The target is the phage gp6-like head-tail connector protein.

Target sequence: MLYEYEEMQFTDELLGKEVLPQHVERAEKALYAFAKRLGVLEGDIVRSYLVDELVQLYIYRFVCVDKAYALPGAYTRDGSTDDFYSKKLQYIDERITMCEKQITPEELTGDPTKYARYRTVEIFRG

Starting binder: HHLSAEERKQEFIRGLREFMAKLREAIAIEEERVRRYGGDPLAEYLIKALKRSLKIYDDILEVMQ

The predicted pose of the binder on its target:
């Protein structure tokens, strides 16, 4: 477990106050899923500035979706509460896409040699 | 309450699956609005955002086994 709700700082002043422990747990699991897509085991992940930023973005995405879509009742999209969550969610998704493109197995593990799949093939003969 | 690690895991999975069912329902509602109105830009964006959410949650469930 890399991220503990009680020790995190949430920099978004509007969404940060809405963060619950389950959002942090979901975000860490989403990080594990992202790492798996890159072939990185969750036990090999270390924290870094970029990895922490990605987790923050996942947390805020879960907050936005929970606030907009998970609440029971007759929530309908009319013009009054409207575009804020849609624009916020769109911005967050764009930032997640950009952040995920920057993060490599080296960034996830802090070790340029640990997940060198190309390098593993070269070493295999030795 | 002090749930065990396994009990917390199963509660997390159950809650996530319940939430995904609500998202599928919301998608169906918005897709019907698009069919009926033919090109509501907000409804089209919401459909994309909710479908991305479902994929993220599927990926989470996959790593939890």
């Amino acid at each position: 477990m890399l991220y503990e709700y009680e020790e995190m700082q949430f920099t978004d002043e509007l969404l940060g106050k809405e963060v619950l422990p389950q959002h942090v747990e979901r975000a860490e699991k989403a990080l594990y899923a992202f790492a798996k897509r890159l072939g990185v085991l969750e036990g090999d992940i270390v924290r870094s500035y970029l990895v922490d930023e990605l987790v923050q973005l996942y947390i805020y995405r879960f907050v936005c979706v929970d606030k907009a879509y998970a609440l029971p009742g007759a929530y309908t999209r009319d013009g009054s509460t409207d575009d804020f969550y849609s624009k916020k969610l769109q911005y967050i998704d764009e930032r997640i896409t950009m952040c995920e493109k920057q993060i490599t197995p080296e960034e996830l593990t802090g070790d340029p040699t640990k997940y060198a799949r190309y390098r593993t093939v070269e070493i295999f003969r030795g | 309450h002090h749930l065990s690690a396994e009990e917390r895991k199963q509660e997390f999975i159950r809650g996530l699956r319940e939430f995904m069912a609500k998202l599928r329902e919301a998608i169906a509602i918005e897709e019907e609005r698009v069919r009926r109105y033919g090109g509501d830009p907000l409804a089209e964006y919401l459909i994309k955002a909710l479908k991305r959410s479902l994929k993220i949650y599927d990926d989470i469930l996959e790593v939890m086994q």

Every verdict on binding here rests on predicted structures, so structures and outcomes alike are computed rather than measured.

## Design 1

Q: Does the binder swap L42D favour binding or disfavour it?

A: Neither, the prediction suggests, so the starting binder remains the baseline. In the binder's second helix, L42 only grazes target R77. Aspartate puts a negative charge near target D83, at no apparent cost.

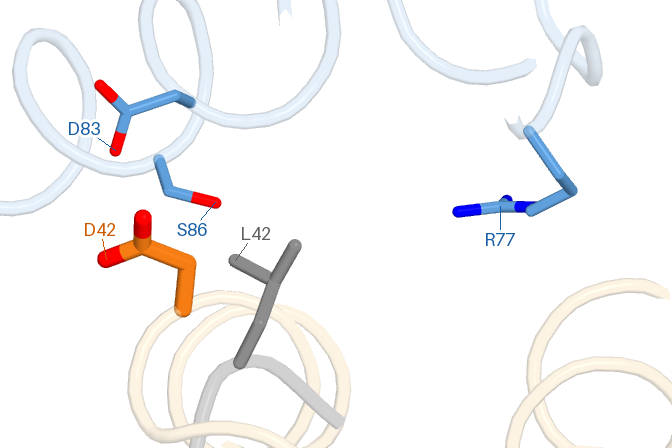
L42D near target R77, D83 and S86, with the old side chain gray, the new one orange and target residues blue. In every panel, a dashed line is a polar contact in that particular model; a bond that most other predictions lack is treated as absent in the text.

## Design 2

Q: Is the F19T plus L42N variant worth synthesizing for tighter binding?

A: Likely so: predicted binding is far better, and both swaps enter the baseline. In the first helix, F19 rests against target V65 and A70, whereas the smaller threonine just brushes target R26, D66 and A70. Position 42 stays marginal. Binder K22 now meets target A70, and binder E62 pairs with target K36. Removing the ring may let the binder settle better, but neither swap is tested alone.

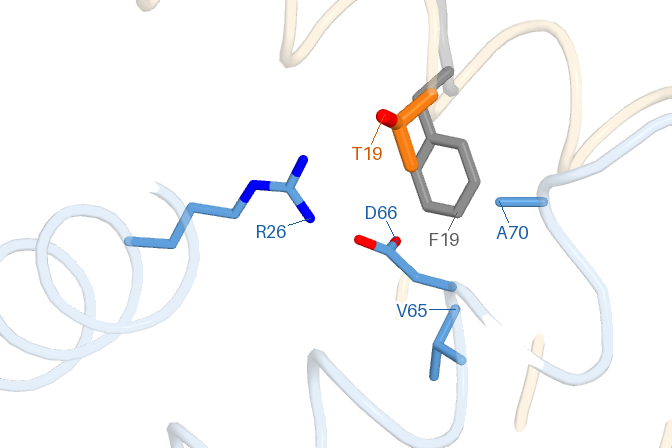
F19T beside target R26, V65, D66 and A70.

## Design 3

Q: Does the L16K variant still hold onto the target as well as before?

A: No, its predicted hold is far weaker, and the baseline stands. First-helix L16 lies against target R26. Lysine may repel that arginine, though the variant cannot be placed reliably enough to tell.

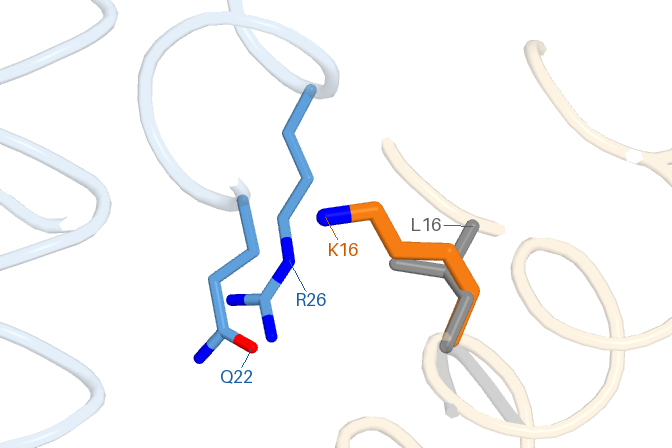
L16K laid onto the earlier design's pose, near target Q22 and R26.

## Design 4

Q: What is the expected affinity change for R52L?

A: None to speak of, so R52 stays. This second-helix arginine forms a salt bridge with target D93 but sits near the positive target R61. Leucine gives up the bridge and lies against R61, while binder Y45 gains contact with target L89. Lost attraction and relieved repulsion may cancel.

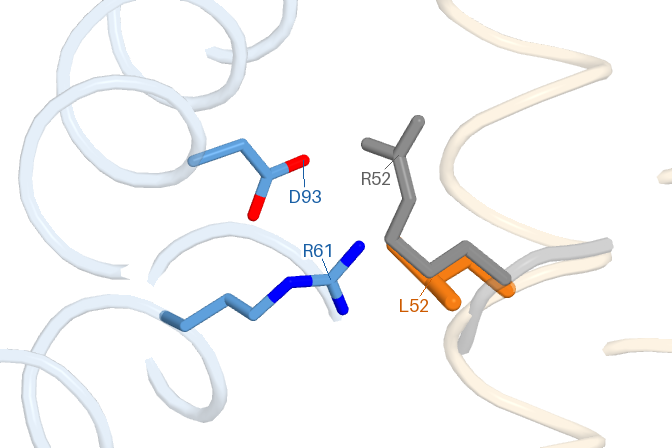
R52L with target R61 and D93.

## Design 5

Q: Does K55E favour binding or disfavour it?

A: It favours predicted binding and joins the baseline. Neither residue at this second-helix position keeps a contact with the target, although binder T19 gains a hydrogen bond to target R26. The effect looks indirect; extra negative charge may suit a target face rich in arginine and lysine.

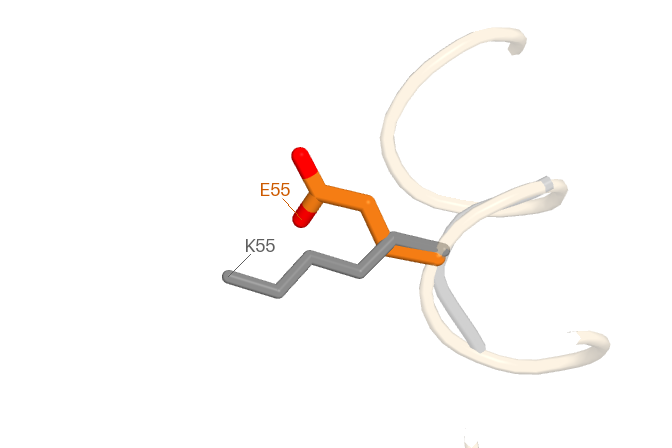
K55E, with no target residue close enough to draw.

## Design 6

Q: Is R52V worth synthesizing if my goal is tighter binding?

A: No, it is predicted to bind far worse and is dropped. Binder R52 leans on target R61 despite their like charges, while valine hardly reaches it. Valine is short and branches at its beta carbon, which may also unsettle the helix here.

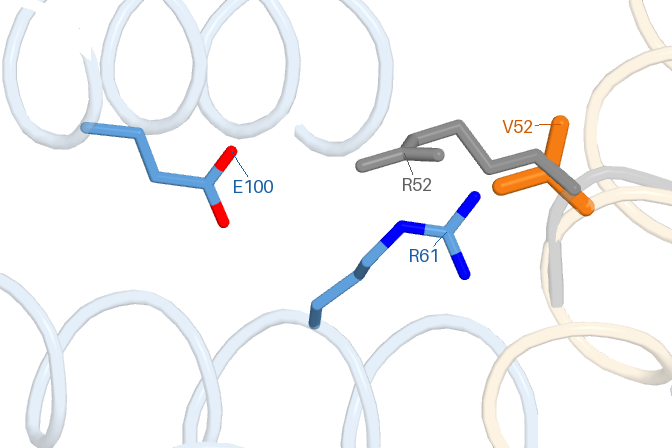
R52V with target R61 and E100.

## Design 7

Q: With Y57M and I60E, does the binder hold on as well as before?

A: No, the modelled hold is far weaker, and neither swap is kept. In the second helix, Y57 meets target F62, and I60 nestles against target R26, K29 and A30. The variant's placement is uncertain. Losing an aromatic ring and charging a hydrophobic contact could each do harm.

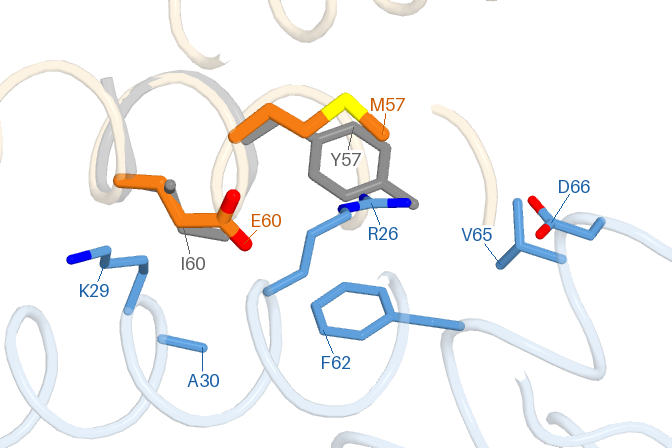
I60E and Y57M among target R26, K29, A30, F62, V65 and D66.

## Design 8

Q: What affinity change is expected from L16I with S53G?

A: Essentially none, so the baseline stands. Isoleucine preserves the contact with target R26, while glycine removes the second helix's S53 hydrogen bond to target R61. New contacts may compensate: binder Y57 hydrogen-bonds to target R26, and binder I60 reaches target F62.

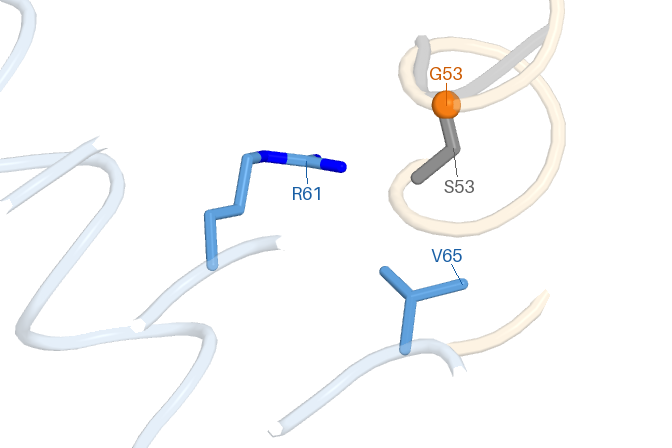
S53G near target R61 and V65.

## Design 9

Q: Does R33Q favour binding or disfavour it?

A: Neither, by prediction, and it is not adopted. First-helix R33 sits near target R77, another positive charge. Glutamine removes that pairing but makes no lasting contact, suggesting the repulsion costs little.

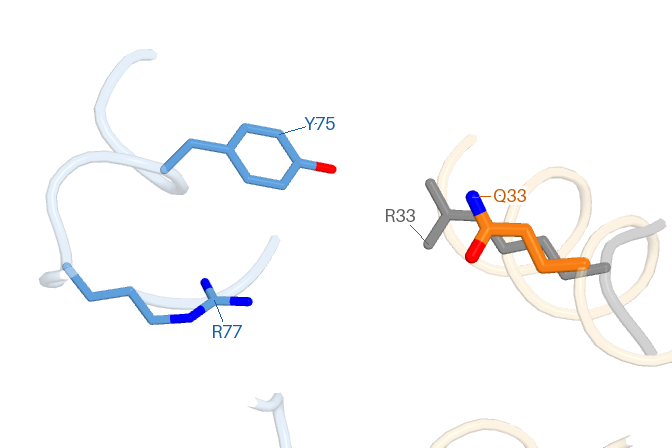
R33Q near target Y75 and R77.

## Design 10

Q: Is N42L with R52L worth making for tighter binding?

A: Likely yes: predicted binding improves, and both swaps are carried forward. N42 has no steady partner, whereas the restored leucine rests on target R77. L52 removes a like charge beside target R61, touching it only lightly. Binder K22 and E25 gain hydrogen bonds to the target backbone at G73 and Y75, though binder T19 loses its bond to target R26. R52L alone is neutral on an earlier baseline, so the gain may come from L42 or from the combination.

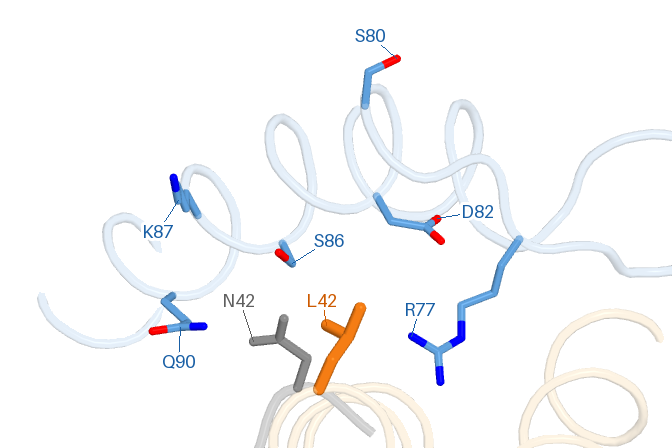
N42L among target R77, D82, S86 and K87.

## Design 11

Q: Does the I60P variant hold on as well as the baseline?

A: No, it is predicted to hold far less well, so I60 stays. The variant has no dependable placement. Proline lacks a backbone amide hydrogen and probably distorts the helix where isoleucine meets target R26, K29 and A30.

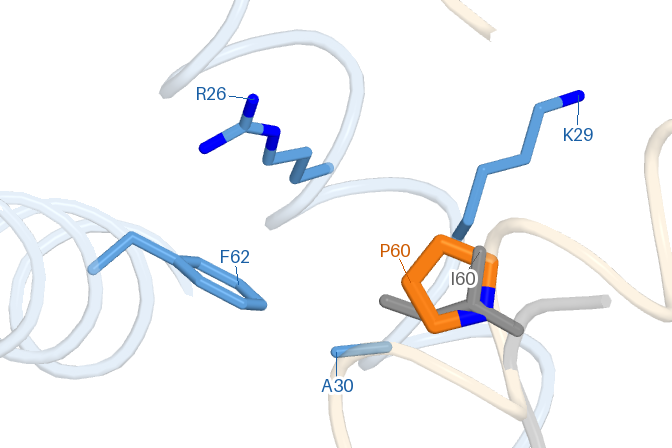
I60P with target R26, K29, A30 and F62.

## Design 12

Q: What is the expected affinity change for D59E?

A: A large decrease, so D59 stays. Both acids form a salt bridge from the second helix to target R37, yet binder K22 and E25 lose their hydrogen bonds to target G73 and Y75. The longer side chain may shift the binder; the local contact alone does not explain the drop.

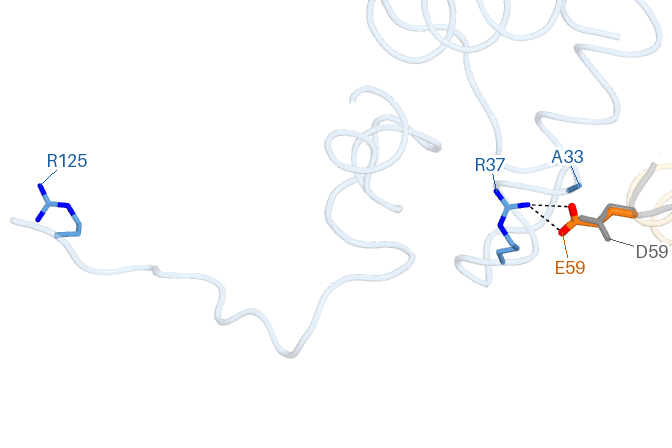
D59E near target A33, R37 and R125.

## Design 13

Q: Does L52T favour binding or disfavour it?

A: It strongly disfavours predicted binding, and L52 stays. Both residues only skim target R61, but the bonds to the target backbone at G73 and Y75 vanish, as does binder L23's contact with target Y69. Threonine is beta-branched like valine, which suggests this shape suits position 52 poorly.

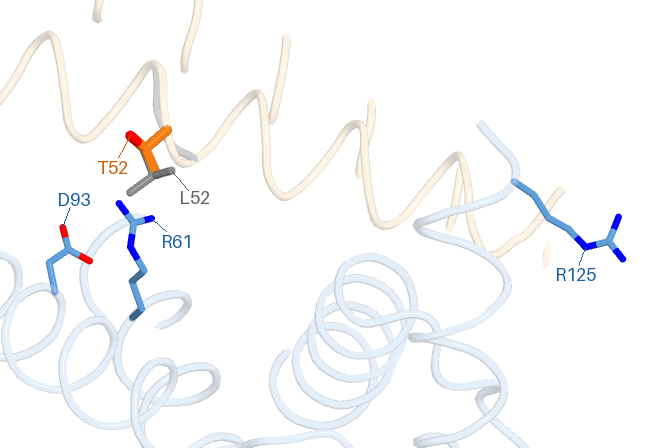
L52T near target R61, D93 and R125.

## Design 14

Q: Is L16E worth synthesizing for a tighter grip?

A: No, it is predicted to bind worse and is set aside. Glutamate keeps leucine's contact with target R26 and adds a salt bridge, but the hydrogen bonds to target G73 and Y75 disappear. The new ion pair apparently fails to repay losses elsewhere.

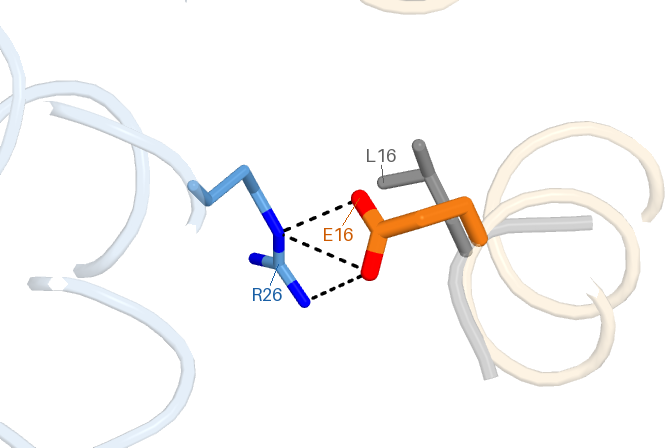
L16E beside target R26.

## Design 15

Q: With E25K and E62D, does the binder still hold on as well?

A: No, its computed hold is weaker, and neither swap is kept. Lysine gives up first-helix E25's packing and hydrogen bond with target Y75. In the second helix, aspartate seems too short to keep E62's salt bridge to target K36. Either loss could matter.

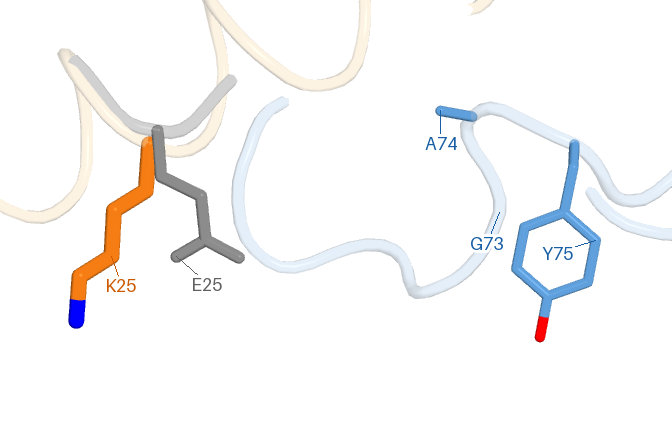
E25K near target G73, A74 and Y75.

## Design 16

Q: What affinity change is expected from I29F with I60W?

A: A large decrease, so the baseline stands. First-helix I29 contacts target Y75, while I60 fits against target R26, K29 and A30. Either larger ring might crowd its site, but the modelled arrangement is too uncertain to say.

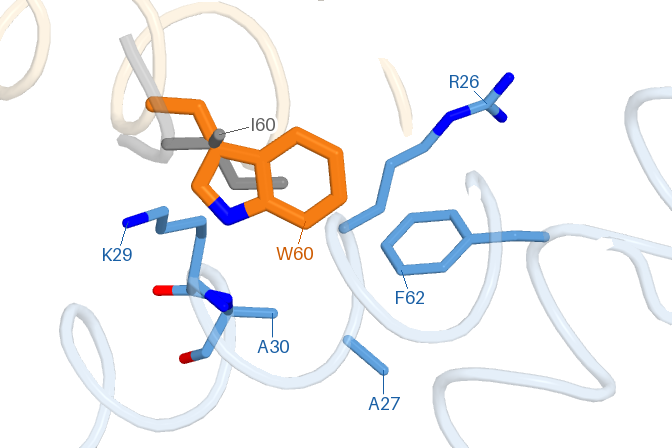
I60W laid onto the earlier design's pose, near target R26, K29, A30 and F62.

## Design 17

Q: Does L16V favour binding or disfavour it?

A: It favours binding in the prediction and enters the baseline. Valine touches target R26 more lightly than leucine does, while binder F12, Y45 and Y57 gain contacts with target K29, S86 and R26, respectively. A smaller, uncharged side chain may let the rest of the interface close up.

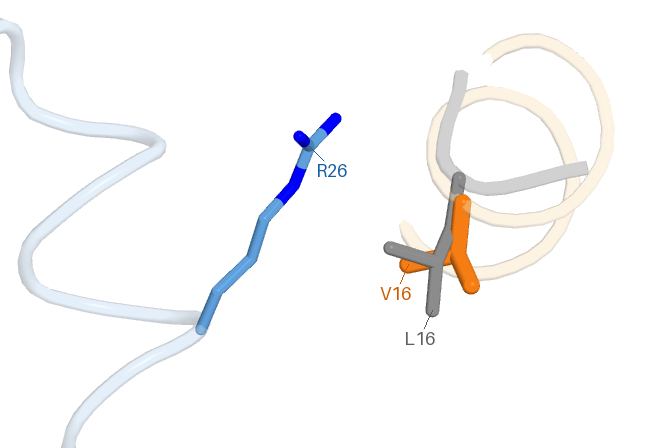
L16V beside target R26.

## Design 18

Q: Is A26V with I60Y worth synthesizing for tighter binding?

A: No, predicted binding is far worse, and both swaps are dropped. First-helix A26 sits against target Y75, and I60 against target R26, K29, A30 and F62. No trustworthy placement emerges for the variant, so crowding at either site is only a possibility.

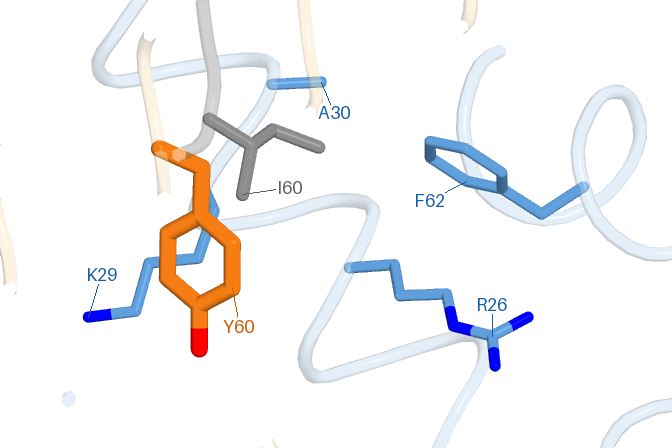
I60Y with target R26, K29, A30 and F62.

## Design 19

Q: With E30R and L50F, does the binder hold on as well as before?

A: Yes, and even better by prediction, so both swaps are kept. First-helix E30 engages target Y75 and R77; arginine instead forms a salt bridge with target D82, hydrogen-bonds to the backbone of target A68 and lies against target A74. In the second helix, phenylalanine extends L50's contact with target Y69 to V65 and A68 as well. Binder K22 loses its bonds to the target backbone but meets Y69. The new polar links, the broader hydrophobic contact or both may explain the gain.

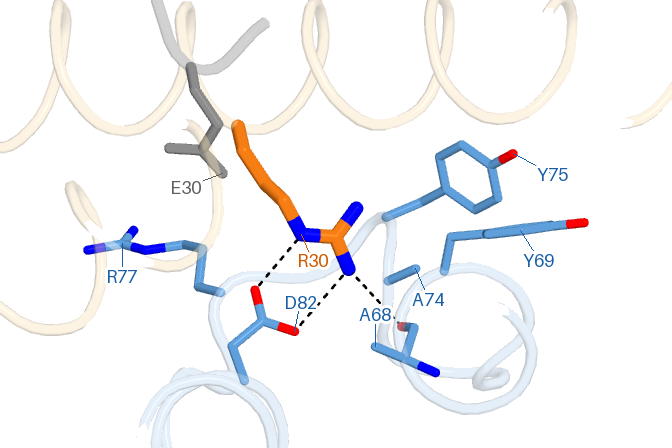
E30R among target A68, A74, Y75, R77 and D82.

## What the predictions favour

Design 19 ranks best overall, with far better predicted binding than the start and a confidently modelled interface. It carries L16V, F19T, E30R, L50F, R52L and K55E.

Final binder: HHLSAEERKQEFIRGVRETMAKLREAIAIREERVRRYGGDPLAEYLIKAFKLSLEIYDDILEVMQ

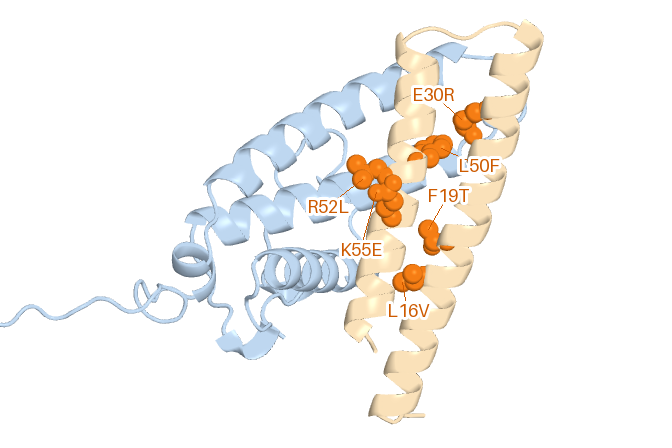
The final complex, with the target pale blue, the binder pale orange and side chains that differ from the start as orange spheres.

The predictions favour a hydrophobic strip along the binder: I56, Y57 and I60 around target F62, L23 and F50 against target V65 and Y69, and L42, Y45 and L46 along the target helix from D82 to Q90. Near target R26, they favour compact, uncharged binder residues: valine at 16 and probably threonine at 19. Salt bridges link binder R30, D59 and E62 to target D82, R37 and K36, and length matters at 59, where aspartate does far better than glutamate. Position 52 accepts leucine or arginine, and 55 prefers glutamate to lysine.

They argue against either charge at binder position 16, valine or threonine at 52, and giving up binder E25 and E62 together. I60 is best left alone: every design that replaces it is predicted to bind far worse, although only proline is tested by itself.